Shaping a nanobody against an ArsR/SmtB family transcription factor

The starting design is a nanobody that rests all three of its binding loops, CDR1 to CDR3, on an ArsR/SmtB family transcription factor from Actinomycetes. The structures and binding effects described here are all computed, and none is measured.

Target sequence: MFSEAELQAVFRALSNPARRQMLAWLKEPMGFPGQELDDVEIGVCVTDIQQRAGLSQPTTSQYLAMLRQAGLVVATRRGKWTYYRRDEANIARLLKTLSDVF

Starting nanobody: QVQLQESGGGLVQAGGSLRLSCAASGNIGFILRMGWYRQAPGKEREFVAGINYRGYTKYADSVKGRFTISRDNAKNTVYLQMNSLKPEDTAVYYCAVYQYARGSIGEVYDYWGQGTQVTVSS

Computed backbone of the complex, before any changes:
Amino acid sequence: MFSEAELQAVFRALSNPARRQMLAWLKEPMGFPGQELDDVEIGVCVTDIQQRAGLSQPTTSQYLAMLRQAGLVVATRRGKWTYYRRDEANIARLLKTLSDVF
Amino acid sequence: QVQLQESGGGLVQAGGSLRLSCAASGNIGFILRMGWYRQAPGKEREFVAGINYRGYTKYADSVKGRFTISRDNAKNTVYLQMNSLKPEDTAVYYCAVYQYARGSIGEVYDYWGQGTQVTVSS
């Protein structure tokens, strides 16, 4: 069950269309052209997300950090590259909470 | 508009080596990956090797262990080192580049070279 603070963080993270779009894109990691040759189990590289979104690197990093702090995505660092994937278990828990409350 | 120029093809005896180069020029945006494909007469074009901007590589099974793809990002150039060449490697080799075009958002374009002939004699 999500706490009030956790729900607030989720709503704040999802209040922006670009952040919702990033989360939606992460449903299909192979939909990022730069991922064709990668092992997609760890997620999508921040640079791929940035390029697809057409945003600056600082804005992209800030938006992904907001999604991470809300528990919607997980970051993994491998070398100089950072990858994000959806936290599907936590998203399912969130959806259950929302269905129970609203 | 991106132009691709392949070079390094030619005639070589079986067991020999060649190094192909492909330089991209023109309206270069963010290059996501570069690759090599080949087409023998009467056959469909097939994937040979690819490399993305992070350095991950993939190879067709028929060339693993013999071919090595690499890139020079400063020159927007991809290379294919072909060792232990066999007559079945005879084909026209094409370079391909995939990028987000400069000034575009969310749109990926692929570009292809004219090809370079590789002939491996027995």

Numbering runs sequentially along each chain and follows no antibody scheme. In CDR1, Phe30 lies against the target's Thr47 and Gln51, while Arg33 pairs with its Glu36. In CDR2, Tyr53 hydrogen-bonds to the target's Asp48, and Arg54 forms salt bridges with its Asp38 and Asp48. In CDR3, Tyr100 rests on the target's Gln51 and Arg52. This is the initial working design, and each variant is built from and compared with the best design so far.

R33K/Y53Q/K58M scores far below the starting design and has no reliable pose. Binder Arg33 had hydrogen-bonded to the backbone of target Pro33, Tyr53 had covered target Thr47, Asp48 and Trp81, and Lys58 in CDR2 had touched target Leu37. Lysine offers fewer hydrogen bonds than arginine, glutamine lacks a ring and methionine lacks a charge, so any of these could contribute.

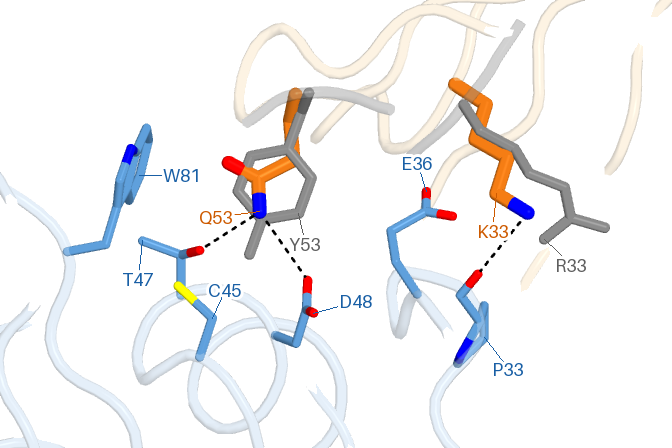
Y53Q and R33K near target Pro33, Glu36, Asp48 and Trp81, with old side chains gray, new ones orange and target residues blue. The close-ups each come from a single predicted structure, whose polar contacts are dashed; the text follows the consensus of the predictions, so the two can differ.

K58N/Y100Q/I105L also ranks far lower, with its placement uncertain. Ile105 in CDR3 had only grazed the target, so the likelier costs are losing Tyr100's ring against target Gln51 and Arg52, or Lys58's reach to target Leu37.

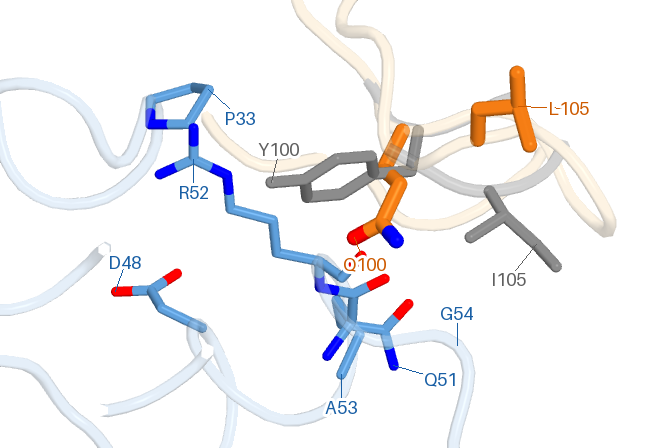
Y100Q and I105L laid onto the earlier pose, near target Gln51, Arg52 and Ala53.

G50M/Y53F/R54M is predicted to impair binding severely, and no dependable complex emerges. These CDR2 substitutions remove Tyr53's hydroxyl and Arg54's charge beside the target's aspartates, and add bulk where Gly50 skimmed target Leu37. Greasy side chains probably suit this acidic surface poorly.

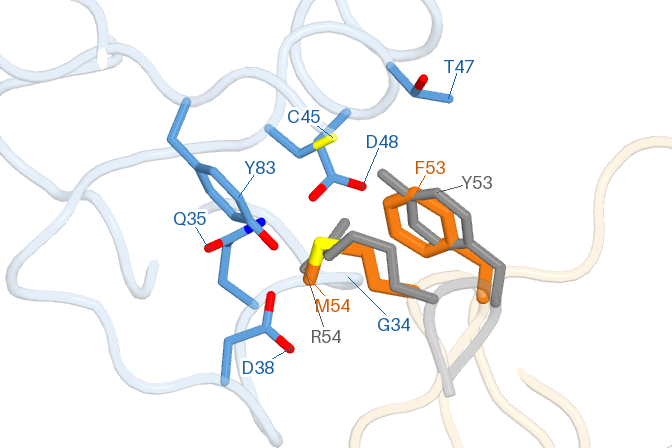
R54M and Y53F laid onto the earlier pose, near target Asp38, Cys45, Asp48 and Tyr83.

Q99E/V108I, in CDR3, underperforms badly in silico and yields no trustworthy pose. Binder Gln99 had no stable contact, and Val108 sat on target Pro33. The contacts do not explain so large a drop, though added negative charge near an acidic site is one possibility.

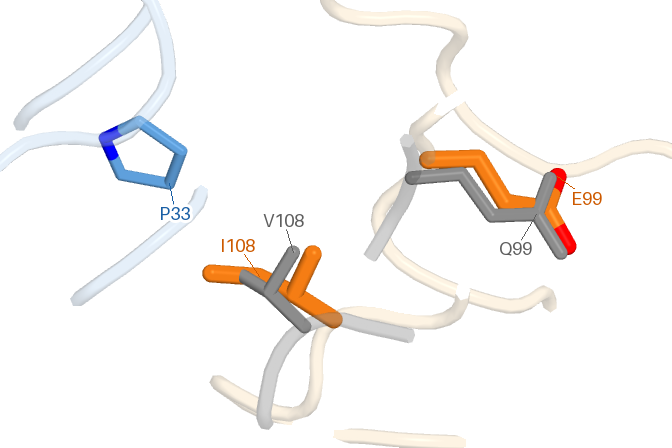
V108I and Q99E, with target Pro33.

L32G/K58R/V108I ranks higher and becomes the working design. Arg58 makes a salt bridge to target Glu36, where lysine had only touched target Leu37. The larger Ile108 keeps target Pro33 and also reaches target Arg52. Gly32 in CDR1 gives up most of leucine's contact with that proline, perhaps letting other residues settle closer: Asn52, Tyr53 and Tyr100 gain contacts with target Glu36, Gly34 and Phe32, respectively. The credit is shared, but isoleucine at 108 is evidently acceptable in this setting.

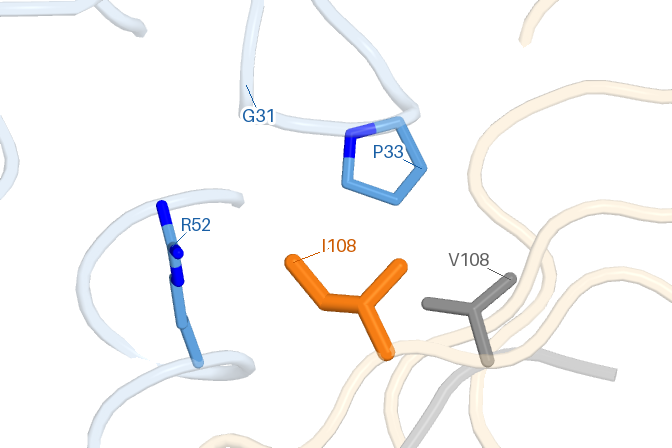
V108I beside target Gly31, Pro33 and Arg52.

Y98F/I105G, in CDR3, is predicted to improve binding, and both substitutions carry forward. Phe98 lies on target Pro33 as tyrosine did, a nonpolar contact that needs no hydroxyl. Gly105 loses isoleucine's faint touch on target Arg52. These contacts offer no clear reason for the gain.

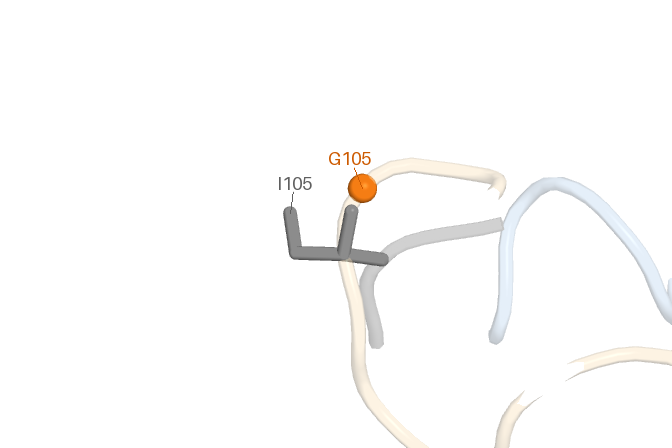
I105G, with no target residue close enough to be drawn.

N52Y/Y53H scores below the working design. Binder Asn52 had hydrogen-bonded to target Glu36 and the Gly34 backbone, whereas tyrosine merely lies along that loop. His53 keeps the bond to target Asp48 but loses target Gly34 and Trp81. Binder Arg33 also loses its links to target Gln35 and Glu36, suggesting that the polar network around the loop is disturbed.

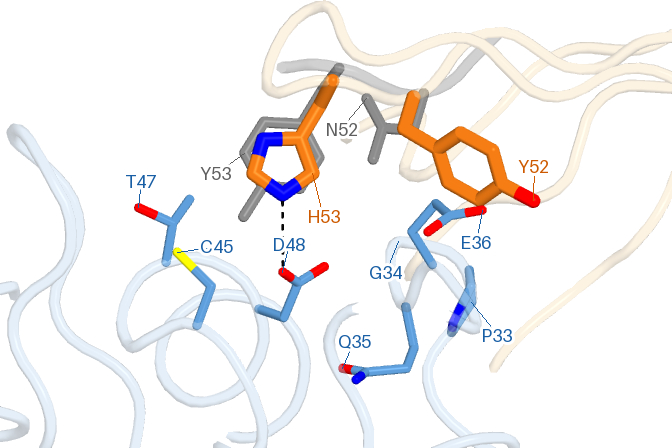
Y53H and N52Y near target Gly34, Gln35, Glu36 and Asp48.

F30Y/R58Y/S104Y ranks much worse, without a credible pose. Tyrosine at 58 cannot keep the salt bridge to target Glu36. The other substitutions add a hydroxyl where Phe30 met target Thr47 and Gln51, and a large ring where Ser104 in CDR3 brushed target Ala53. Lost charge or crowding could be responsible.

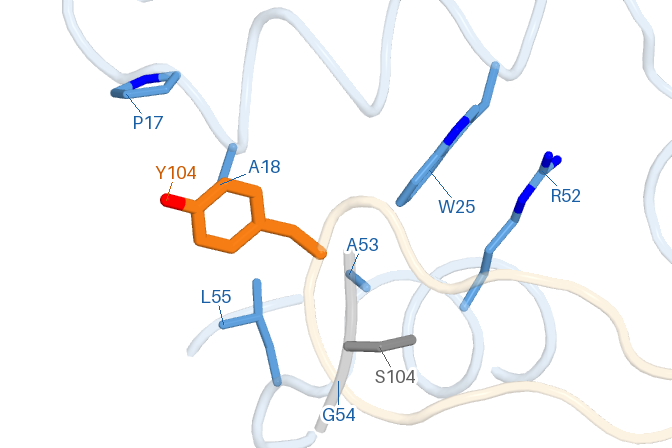
S104Y laid onto the earlier pose, near target Arg52, Ala53 and Gly54.

With F30L/Y53L/R54F, the design scores far lower and its position is unresolved. In the working design, Arg54 pairs with target Asp39, hydrogen-bonds to target Tyr83 and lies against target Cys45 and Trp81. Phenylalanine might supply packing, but not those polar side-chain bonds. The leucines also remove the rings at 30 and 53, along with Tyr53's hydroxyl.

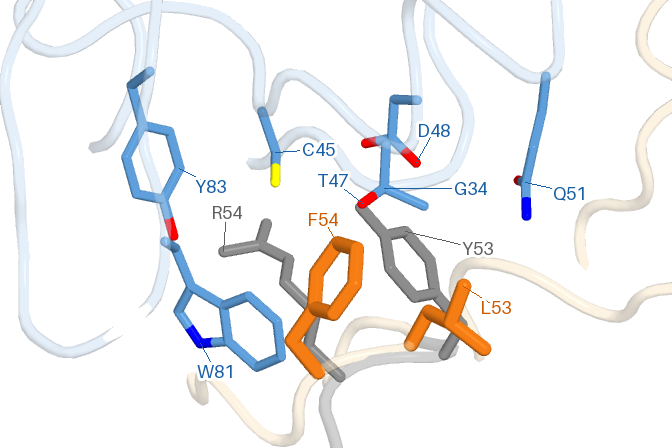
R54F and Y53L near target Cys45, Asp48, Trp81 and Tyr83.

R58F/F98Y is predicted to impair binding greatly, leaving no convincing pose. Tyrosine at 98 has already sat on target Pro33 in well-placed designs, so suspicion falls mainly on losing Arg58's salt bridge to target Glu36.

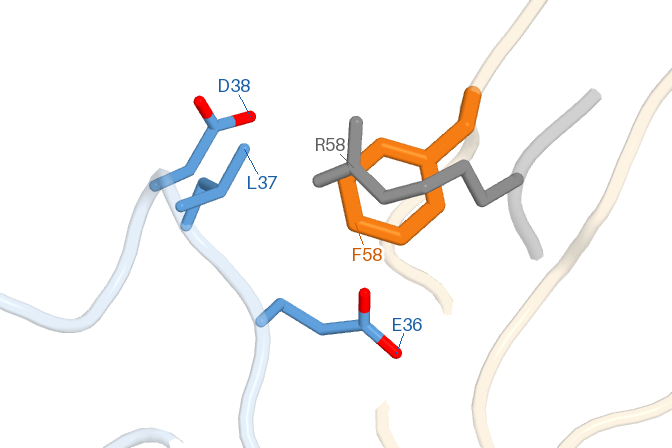
R58F beside target Glu36, Leu37 and Asp38.

F30M/N52T/Y56F ranks far below the working design and cannot be placed reliably. Threonine is shorter than Asn52 and may miss its bonds to target Gly34 and Glu36. Tyr56 in CDR2 loses its hydroxyl beside that glutamate, and Phe30 trades its ring for a flexible chain. Their separate effects are unknown.

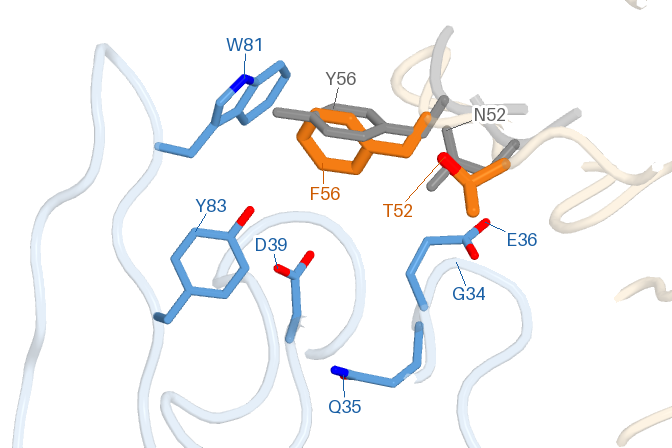
N52T and Y56F near target Gly34, Glu36 and Asp39.

R54Y/R58Q underperforms heavily in silico, with no settled pose. It neutralizes the CDR2 arginines that paired with target Asp39 and Glu36. Both replacements can hydrogen-bond, which suggests that polarity alone is not enough here.

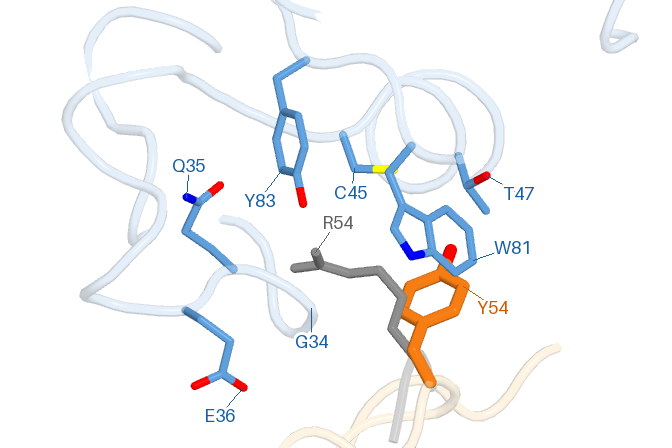
R54Y laid onto the earlier pose, near target Cys45, Trp81 and Tyr83.

Y56G/F98Y/Y100D scores far below the working design, and the model finds no firm placement. Binder Tyr100 had spanned target Phe32, Pro33, Gln51 and Arg52 while hydrogen-bonding to target Asp48. Aspartate removes that broad surface and could repel Asp48. Alongside the return to tyrosine at 98, Gly56 strips away the ring that lay on target Glu36.

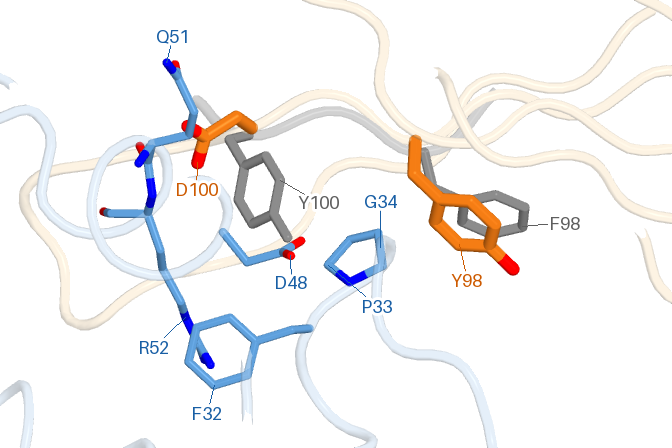
Y100D and F98Y laid onto the earlier pose, near target Phe32, Pro33, Asp48 and Arg52.

M34D/S104T outperforms the working design in silico and replaces it. Thr104, with its extra methyl group, rests on target Gly54, where serine only brushed target Ala53. Position 34 in CDR1 has no lasting target contact as either residue, so any effect there is probably indirect. Binder Asn52 gains packing on target Gly34, while Tyr53 loses target Trp81. Neither substitution can be credited alone.

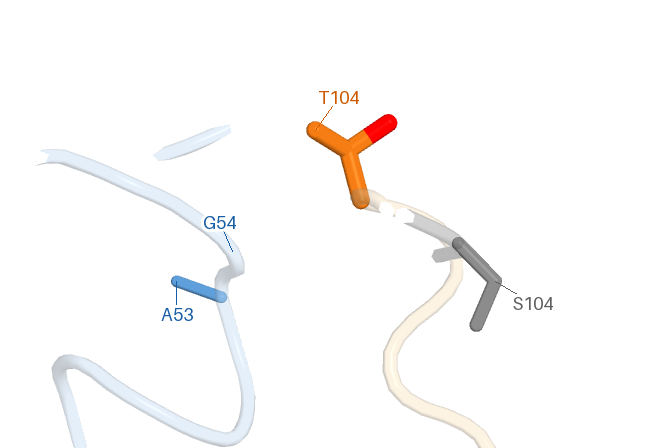
S104T beside target Ala53 and Gly54.

F30M/Y100I ranks much lower and lacks a dependable pose. Isoleucine can match neither Tyr100's flat ring nor its hydrogen bonding to target Asp48 and the Gly34 backbone. Methionine also removes Phe30's ring from target Gln51, so either loss may matter.

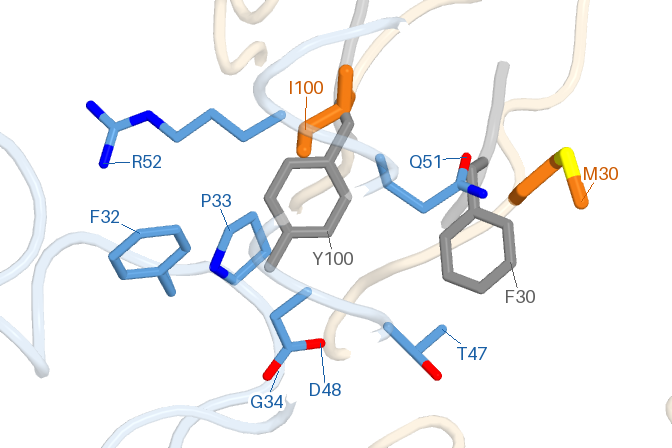
Y100I and F30M near target Pro33, Gly34, Asp48 and Gln51.

F30I/R54Y/G106D is predicted to impair binding sharply, with the complex left uncertain. It gives up Phe30's ring on target Gln51 and Arg54's pairing with target Asp39. Gly106 in CDR3 had bonded to target Arg52 through its backbone. Aspartate might seem a good partner for arginine, but it could disturb a backbone shape that glycine allows.

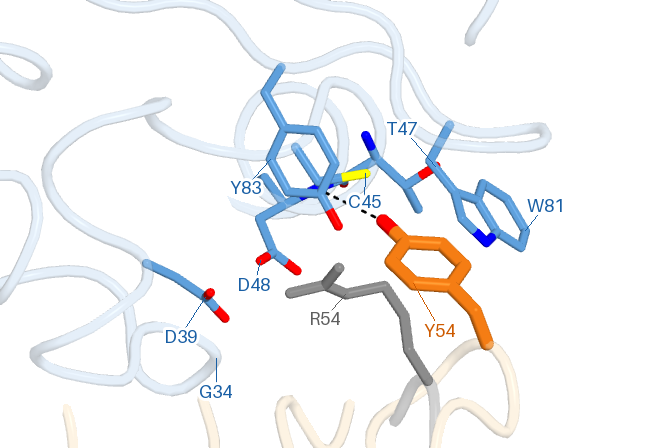
R54Y near target Asp39, Cys45, Trp81 and Tyr83.

The best design overall carries L32G/M34D/K58R/Y98F/S104T/I105G/V108I. It ranks far higher than the start and has a confidently predicted interface, though whether it really binds is unknown.

Final nanobody: QVQLQESGGGLVQAGGSLRLSCAASGNIGFIGRDGWYRQAPGKEREFVAGINYRGYTRYADSVKGRFTISRDNAKNTVYLQMNSLKPEDTAVYYCAVFQYARGTGGEIYDYWGQGTQVTVSS

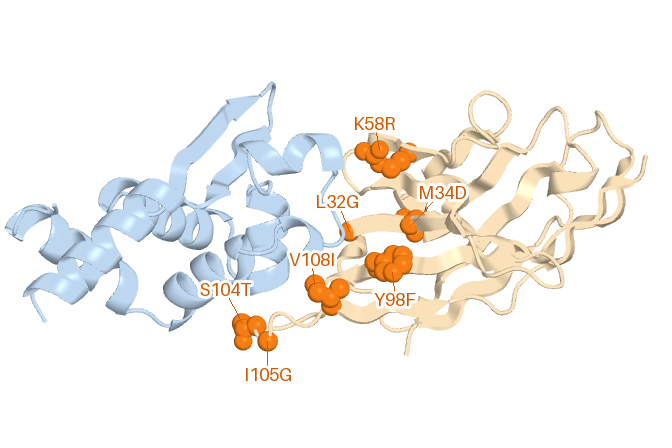
The whole final complex, with the target pale blue, the binder pale orange and side chains that differ from the start as orange spheres.

The predictions favor a binder that meets the target's acidic residues with positive charge and hydrogen bonds: Arg54 for target Asp39, Arg58 and a compact Asn52 for target Glu36, and Tyr53 and Tyr100 for target Asp48. Binder Arg33 adds a bond to the target's loop backbone. Around this polar center, they favor nonpolar Phe98 and Ile108 on target Pro33, and rings at 30 and 56 against target Gln51 and Glu36. Small residues suit the edges, with glycine at 32, 105 and 106 and threonine at 104.

The predictions disfavor neutralizing Arg54 or Arg58, replacing Tyr53 or Tyr100, and exchanging Asn52 for a bulky ring. Because every variant combines substitutions, these preferences are inferences from groups, best supported where the same position recurs.